Client: What surface does this minibinder cover on the NHL repeat-containing protein from Rotaria sp. Silwood2?

Target sequence, possibly a single domain: MGMNIPGGSTYYSPTALFLDLNDNLYINDYGNNWIKKLSTTNVITIVAAVNSSIGIFVDANQNVYYSSSTSHHVIEQTLSGATRRVAGNSTRGSSLFQLDTPAGIYLDSNSSIYIADMDNHRVIKWLMNATSGVIVGGGNGQGTALNQLDTPTFVLVDQYGTVYVSETRNNRVTKWLPGSSTGIVIAGGSAGAALNQLYTNYGMKFDTTGNLYVADCASYC

Starting binder: MISLNLDDPAMRNALRRLLIAAGVDDPEGQEAALRRMFDGAKSDEERERAFREFADELRRLVREARQ

Predicted complex (target, then binder):
Amino acid sequence: MGMNIPGGSTYYSPTALFLDLNDNLYINDYGNNWIKKLSTTNVITIVAAVNSSIGIFVDANQNVYYSSSTSHHVIEQTLSGATRRVAGNSTRGSSLFQLDTPAGIYLDSNSSIYIADMDNHRVIKWLMNATSGVIVGGGNGQGTALNQLDTPTFVLVDQYGTVYVSETRNNRVTKWLPGSSTGIVIAGGSAGAALNQLYTNYGMKFDTTGNLYVADCASYC
Amino acid sequence: MISLNLDDPAMRNALRRLLIAAGVDDPEGQEAALRRMFDGAKSDEERERAFREFADELRRLVREARQ
Repeated sequence: MGMNIPGGSTYYSPTALFLDLNDNLYINDYGNNWIKKLSTTNVITIVAAVNSSIGIFVDANQNVYYSSSTSHHVIEQTLSGATRRVAGNSTRGSSLFQLDTPAGIYLDSNSSIYIADMDNHRVIKWLMNATSGVIVGGGNGQGTALNQLDTPTFVLVDQYGTVYVSETRNNRVTKWLPGSSTGIVIAGGSAGAALNQLYTNYGMKFDTTGNLYVADCASYC
Repeated sequence: MISLNLDDPAMRNALRRLLIAAGVDDPEGQEAALRRMFDGAKSDEERERAFREFADELRRLVREARQ
């Protein structure tokens, strides 16, 4: 696999697939300016005309949430097609009301939005209808230290509020307990980063007993 | 029409992430099997049919894993 363009946000391709609870398939292809939905009756609709969308999440009511890496926000689109901005202020930056190249997103059961704020090297939690977020991981500069992240791209949150972060350039997954200022490396690490630096992403899932299953989706996949 | 390029490593990784998150057994093997459904599809009609079959199989895999 190649990263597409040297420099900037070239560490991975931000293509996303999402299957909702009604078996609708959502497709966001890198370089395309659209998210498409394929229904179970094979009807294709354009859900959103977006610029460089990276993360997709669809809730139980079929509200579609997507991040825009170039517009630096997260948008909610309802089933009726109404849109609103739900995170960021569309101006790139590092303040708590801004995002910089947001990537993967996750919504919890309270509709709080967890955002891999990729080029700010942090995960930010944004309560529904809030005007700013709270840092829940990283935010102390780009790096390998346990209070830092490097290129967070995928985020998952368990039922206890623990945040799991895939850090593409650090080639690791870190776990951040609620309120913690440091993460715990639970997969990968700096020793492996040089060999897998180009294209490493981790898939993560909890089984029915709460055990975290982590798989390395190395670029040769 | 949707064009899904599963020769793109980024798209393969996205598919694997979906399969892993759903709890599908052997996500690497299932990704490869899903990718092969596009083999030999040359016309737009053949690619469209392959894509619909791909979506149906993906739904089946996820549904079974959730049980």

Consultant: Its first and third helices cover a largely hydrophobic stretch of target strands, including Leu17, Phe18, Leu19, Ile27 and Leu38, with Asp23 and Lys36 alongside. The structures and changes in binding discussed here are all computed, not measured.

Client: What do Phe51Tyr, Ala55Lys and Arg66Ile do in helix 3?

Consultant: The design is predicted to bind far more weakly than the start, and has no reliable pose. Phe51 rests on target Ile27 and Leu38, while Ala55 grazes Leu25 and Leu38, so a hydroxyl and a charge may suit this greasy patch poorly. Arg66 makes only glancing contact. No edit can be blamed individually.

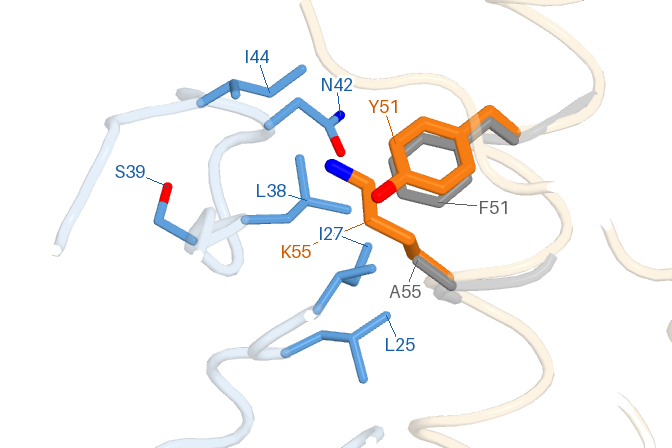
Phe51Tyr and Ala55Lys overlaid on the earlier pose near target Leu25, Ile27 and Leu38, with old side chains gray, new ones orange and target residues blue. The close-ups each come from a single predicted structure, whose polar contacts are dashed; the text follows the consensus of the predictions, so the two can differ.

Client: And Ala14Leu, Glu31Gln and Arg63Lys, one in each helix?

Consultant: They are predicted to impair binding severely, leaving placement uncertain. Ala14 lies against target Thr15 and Leu17, where leucine may not fit. Lysine could also alter Arg63's salt bridge to target Asp23, whereas Glu31 has no lasting contact.

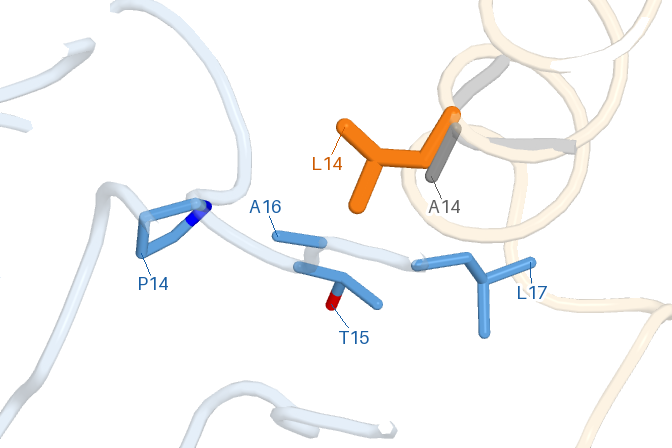
Ala14Leu superimposed on the earlier pose beside target Thr15 and Leu17.

Client: How about Leu4Ile in the opening loop, with Ile20Val and Ala22Asn in helix 1?

Consultant: This design scores far above the start and becomes the incumbent. Ile4 packs against target Ile27, which leucine only brushed. The smaller Val20 trades target Gly203 and Ala215 for Met204 and Lys205, while Asn22 loses alanine's faint touch on Lys205. Better-fitting branched side chains are a plausible explanation, but credit stays with the trio.

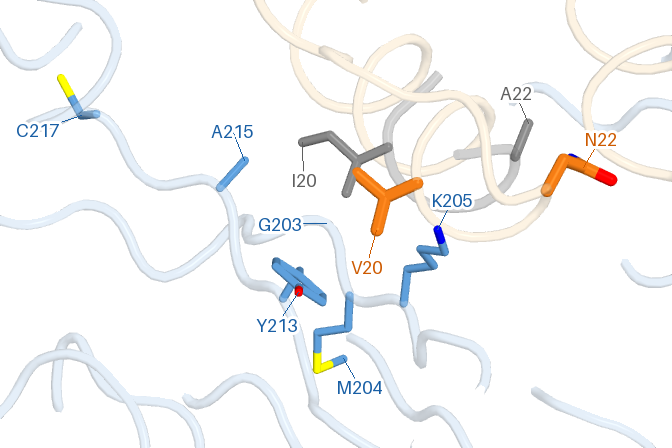
Ile20Val and Ala22Asn near target Gly203, Met204, Lys205 and Ala215.

Client: What about Ala14Asp and Val20Asp in helix 1?

Consultant: They are predicted to diminish binding sharply. The binder moves, and although Asp14 hydrogen-bonds to the backbone of target Ala16, it loses alanine's contact with Leu17. Asp20 only skims Met204 and Lys205. Stripping water from two carboxylates probably costs more than that bond repays.

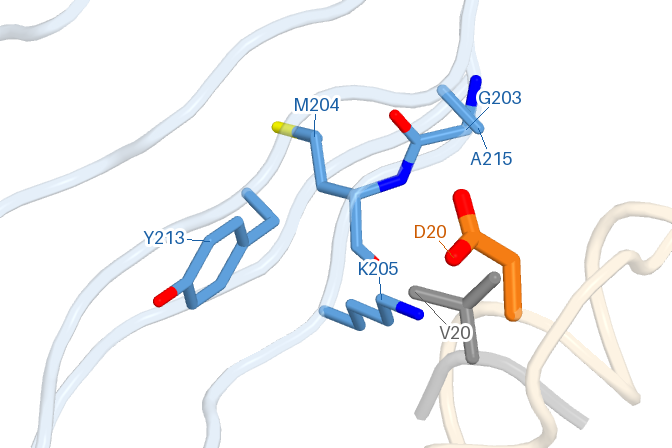
Val20Asp beside target Met204 and Lys205.

Client: And Arg59Gln alone, in helix 3?

Consultant: It scores far below the incumbent, with no dependable pose. Arg59 lies against target Leu19, Asp23 and Thr40 and hydrogen-bonds to the backbone of Asp23, Leu38 and Ser39. Shorter, neutral glutamine presumably cannot span that network as arginine's guanidinium group does.

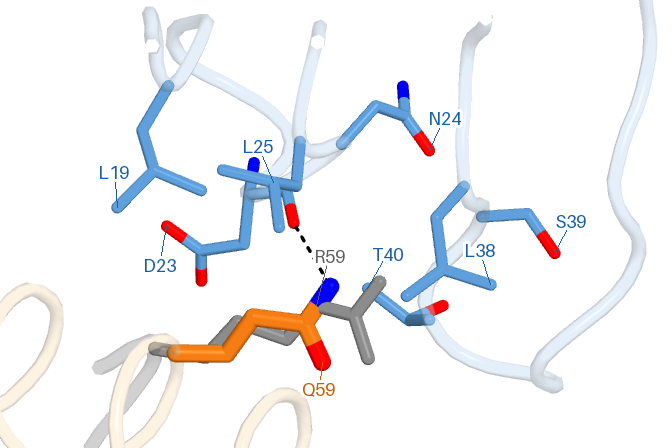
Arg59Gln among target Leu19, Asp23, Leu38, Ser39 and Thr40.

Client: What does Arg52Leu do on the same helix?

Consultant: It is predicted to boost binding, and this design becomes the incumbent. Arg52 packs against target Asn42 alone; leucine keeps that contact and adds Leu38. It seems to extend the hydrophobic patch where arginine's charge had no partner.

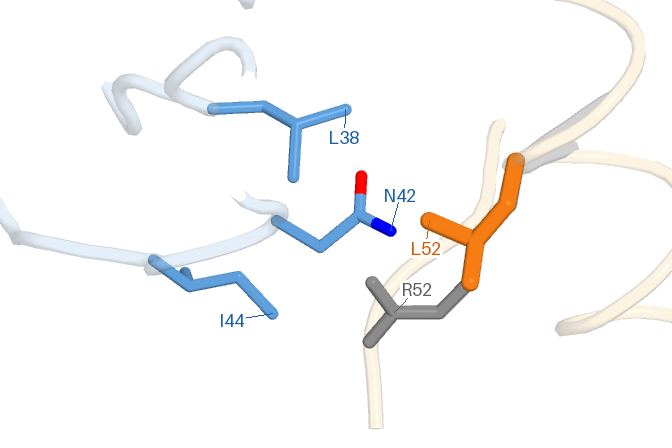
Arg52Leu next to target Leu38 and Asn42.

Client: How do Leu18Phe in helix 1 and Glu57Asp and Leu61Ile in helix 3 fare?

Consultant: The design is predicted to bind much worse. The new ring keeps leucine's contacts with target Leu17 and Phe18 and reaches Leu19, but the pose changes and binder Met11 loses target Leu17 and Asp29. The ring's bulk may displace helix 1. Positions 57 and 61 stay off the target, though they could affect the fold.

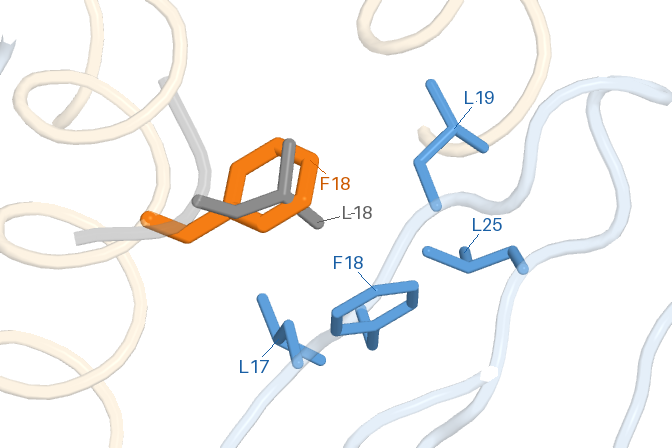
Leu18Phe against target Leu17, Phe18 and Leu19.

Client: And Arg17Ile in helix 1?

Consultant: It scores below the incumbent. Arg17 lies along target Phe154, Tyr202 and Gly203, whereas isoleucine holds no contact. The binder repositions, and its Ala14 loses target Leu17. A short, branched side chain apparently lacks the reach needed here.

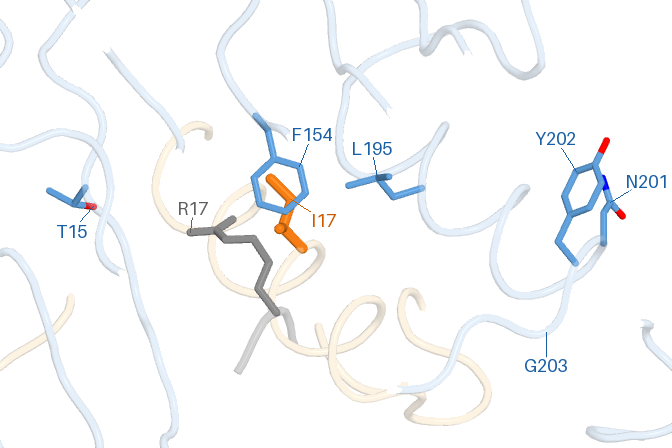
Arg17Ile near target Phe154, Tyr202 and Gly203.

Client: What about Glu31Val in helix 2?

Consultant: Predicted binding is essentially unchanged, so the edit is not kept. Neither side chain engages the target, which probably explains why the charge is dispensable.

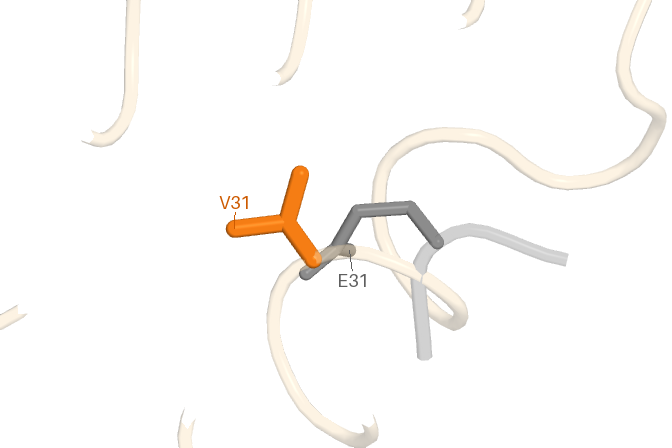
Glu31Val, with no target residue near enough to draw.

Client: And Ala14Leu paired with Leu58Asp in helix 3?

Consultant: The pair is predicted to impair binding greatly, and no convincing pose emerges. Ala14 nestles against target Thr15, Ala16 and Leu17, so crowding is again plausible. But Asp58 also puts a charge where leucine grazes target Leu25, so the cause stays open.

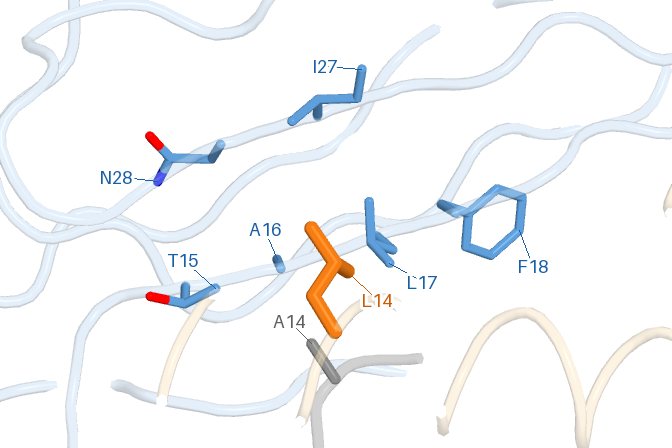
Ala14Leu placed on the earlier pose by target Thr15, Ala16 and Leu17.

Client: What follows from Met11His in helix 1 and Arg66Met in helix 3?

Consultant: The design is predicted to bind much more weakly. Met11 fits against target Thr15, Leu17 and Asp29; histidine keeps none of these, and the binder shifts. Met66 also loses arginine's light contacts around target Leu21. A rigid, polar ring may be a poor substitute for flexible methionine.

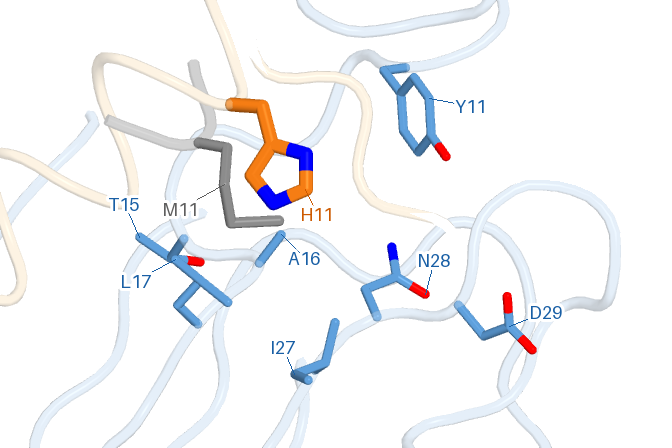
Met11His near target Thr15, Leu17 and Asp29.

Client: How about Ile2Tyr in the opening loop, with Met11Lys?

Consultant: They score far below the incumbent. Tyr2 retains isoleucine's contacts with target Lys36 and Ile44, but Lys11 leaves Thr15 and Leu17 and merely brushes Asn28, Asp29 and Tyr30. Lost hydrophobic packing at position 11 is the likelier cause, though it is not isolated.

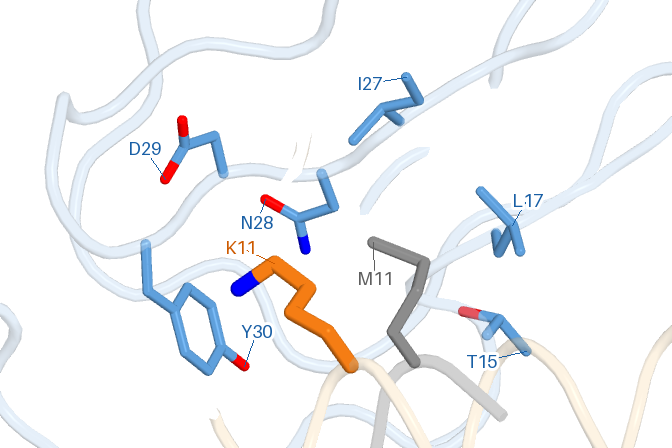
Met11Lys among target Thr15, Leu17, Asp29 and Tyr30.

Client: And Asp25Asn, in the loop after helix 1, with Arg59Asn?

Consultant: They are predicted to diminish binding drastically, with no trustworthy pose. Binder Asp25 has no persistent target contact. Asparagine at 59 is shorter even than glutamine, so losing arginine's hydrogen bonds to the target backbone could suffice.

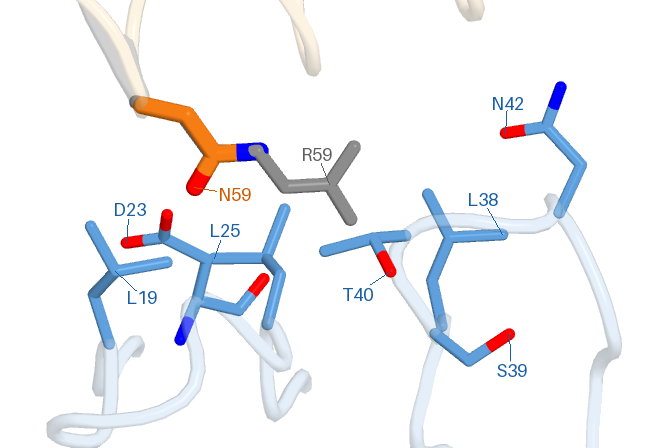
Arg59Asn laid over the earlier pose near target Asp23, Leu38 and Ser39.

Client: What about Met11Phe, with Phe51Leu and Leu52Ile in helix 3?

Consultant: The design is predicted to bind worse. Of methionine's partners, Phe11 keeps only target Leu17. Leu51 makes faint contact where phenylalanine covered target Leu25, Ile27 and Leu38, and Ile52 holds Asn42 but loses Leu38. The opening loop gains hydrogen bonds in a shifted pose, but these apparently cannot offset the poorer packing.

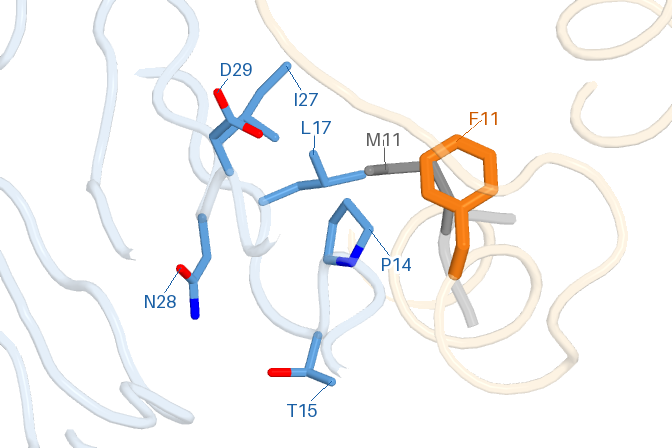
Met11Phe beside target Thr15, Leu17 and Asp29.

Client: And Ile4Phe, Val20Pro and Leu52Ile?

Consultant: They are predicted to impair binding heavily. Phe4 loosens the contact with target Ile27, Pro20 moves from Met204 to Tyr213, and Ile52 again loses Leu38. Proline lacks a backbone amide hydrogen and may distort helix 1. The binder settles differently, its Arg16 forming a salt bridge to target Asp207, evidently without making up the losses.

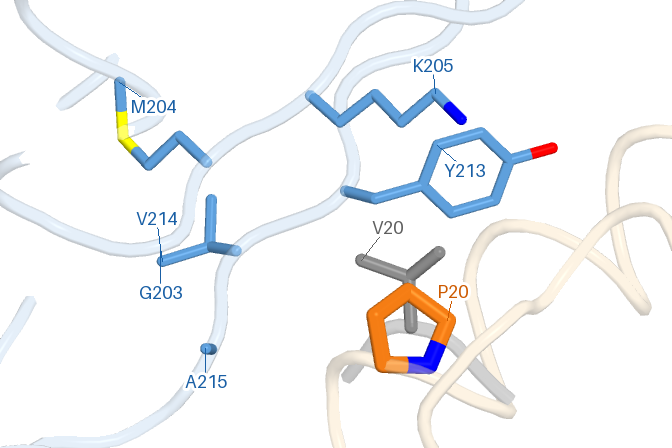
Val20Pro near target Met204 and Tyr213.

Client: What do Arg17Glu and Ala21Arg do in helix 1?

Consultant: They are predicted to improve binding, making this the incumbent. Glu17 keeps target Phe154 but gives up Tyr202 and Gly203. Where alanine grazed Met204, Arg21 packs against target Phe18 and Leu156, probably using its long hydrocarbon stem. The pose adjusts: binder Val20 reaches target Phe154, and binder Gly23 and Glu28 hydrogen-bond to target Tyr199 and Asn196, respectively. The broader contact may explain the gain, which belongs to the pair.

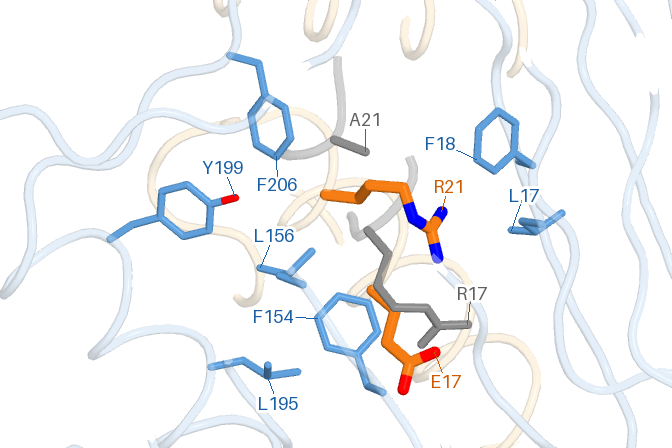
Arg17Glu and Ala21Arg with target Phe18, Phe154 and Leu156.

Client: How does Ala55Val in helix 3 compare?

Consultant: It scores about level with the incumbent and is not carried forward. Valine packs against target Leu25 and Leu38, which alanine scarcely reaches, and binder Arg66 gains a salt bridge to target Asp23. However, binder Phe51 loses Leu25 and Glu28 loses its hydrogen bond to target Asn196, so gains and losses may cancel.

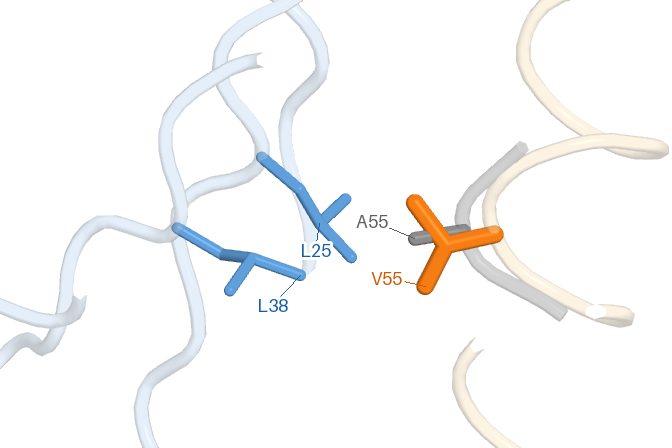
Ala55Val beside target Leu25 and Leu38.

Client: And Ile2Glu in the opening loop?

Consultant: It is predicted to bind about as well, so the incumbent stands. Glutamate keeps target Lys36 and Ile44 and forms a salt bridge with Lys36, but loses Ile27. That looks like an even exchange of packing for charge pairing.

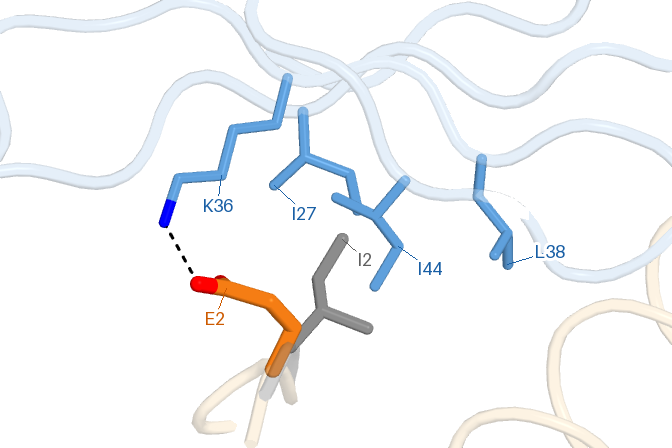
Ile2Glu near target Ile27, Lys36 and Ile44.

Client: Which design is best overall?

Consultant: The one carrying Leu4Ile, Arg17Glu, Ile20Val, Ala21Arg, Ala22Asn and Arg52Leu. It is predicted to bind far more tightly than the start, with a confidently modelled interface.

Its sequence: MISINLDDPAMRNALRELLVRNGVDDPEGQEAALRRMFDGAKSDEERERAFLEFADELRRLVREARQ

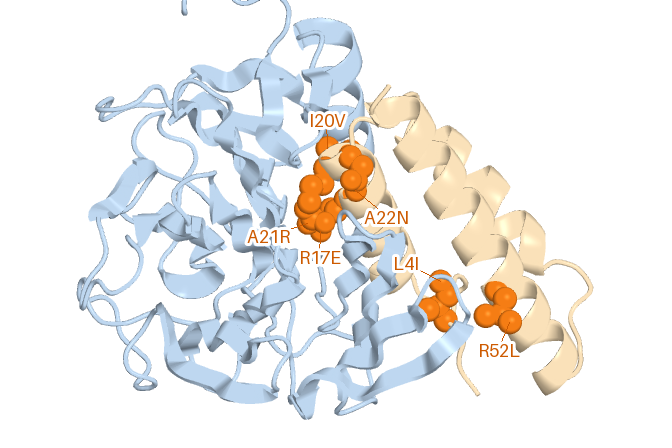
The final complex, with the target pale blue, the binder pale orange and side chains that differ from the start as orange spheres.

Client: So what does this target want from a binder?

Consultant: The predictions favor Arg59 for bonding to the target backbone and Leu52 against target Leu38, both supported by single edits. Position 17 seems to need enough reach to meet target Phe154.

Combined edits give less certain support to hydrophobic side chains of the right size: Ile4 and Phe51 on target Ile27; Met11, a small Ala14 and Leu18 around target Leu17; and Val20 by target Phe154. They also favor Arg21 reaching target Phe18 and Leu156, alongside Glu17. Positions 2, 31 and 55 tolerate some change.

The predictions argue against shortening residue 59 and, more tentatively, against extra bulk at 14 or 18, polar replacements at 11, and aspartate or proline at 20. They favor new polar contacts only when the hydrophobic packing survives.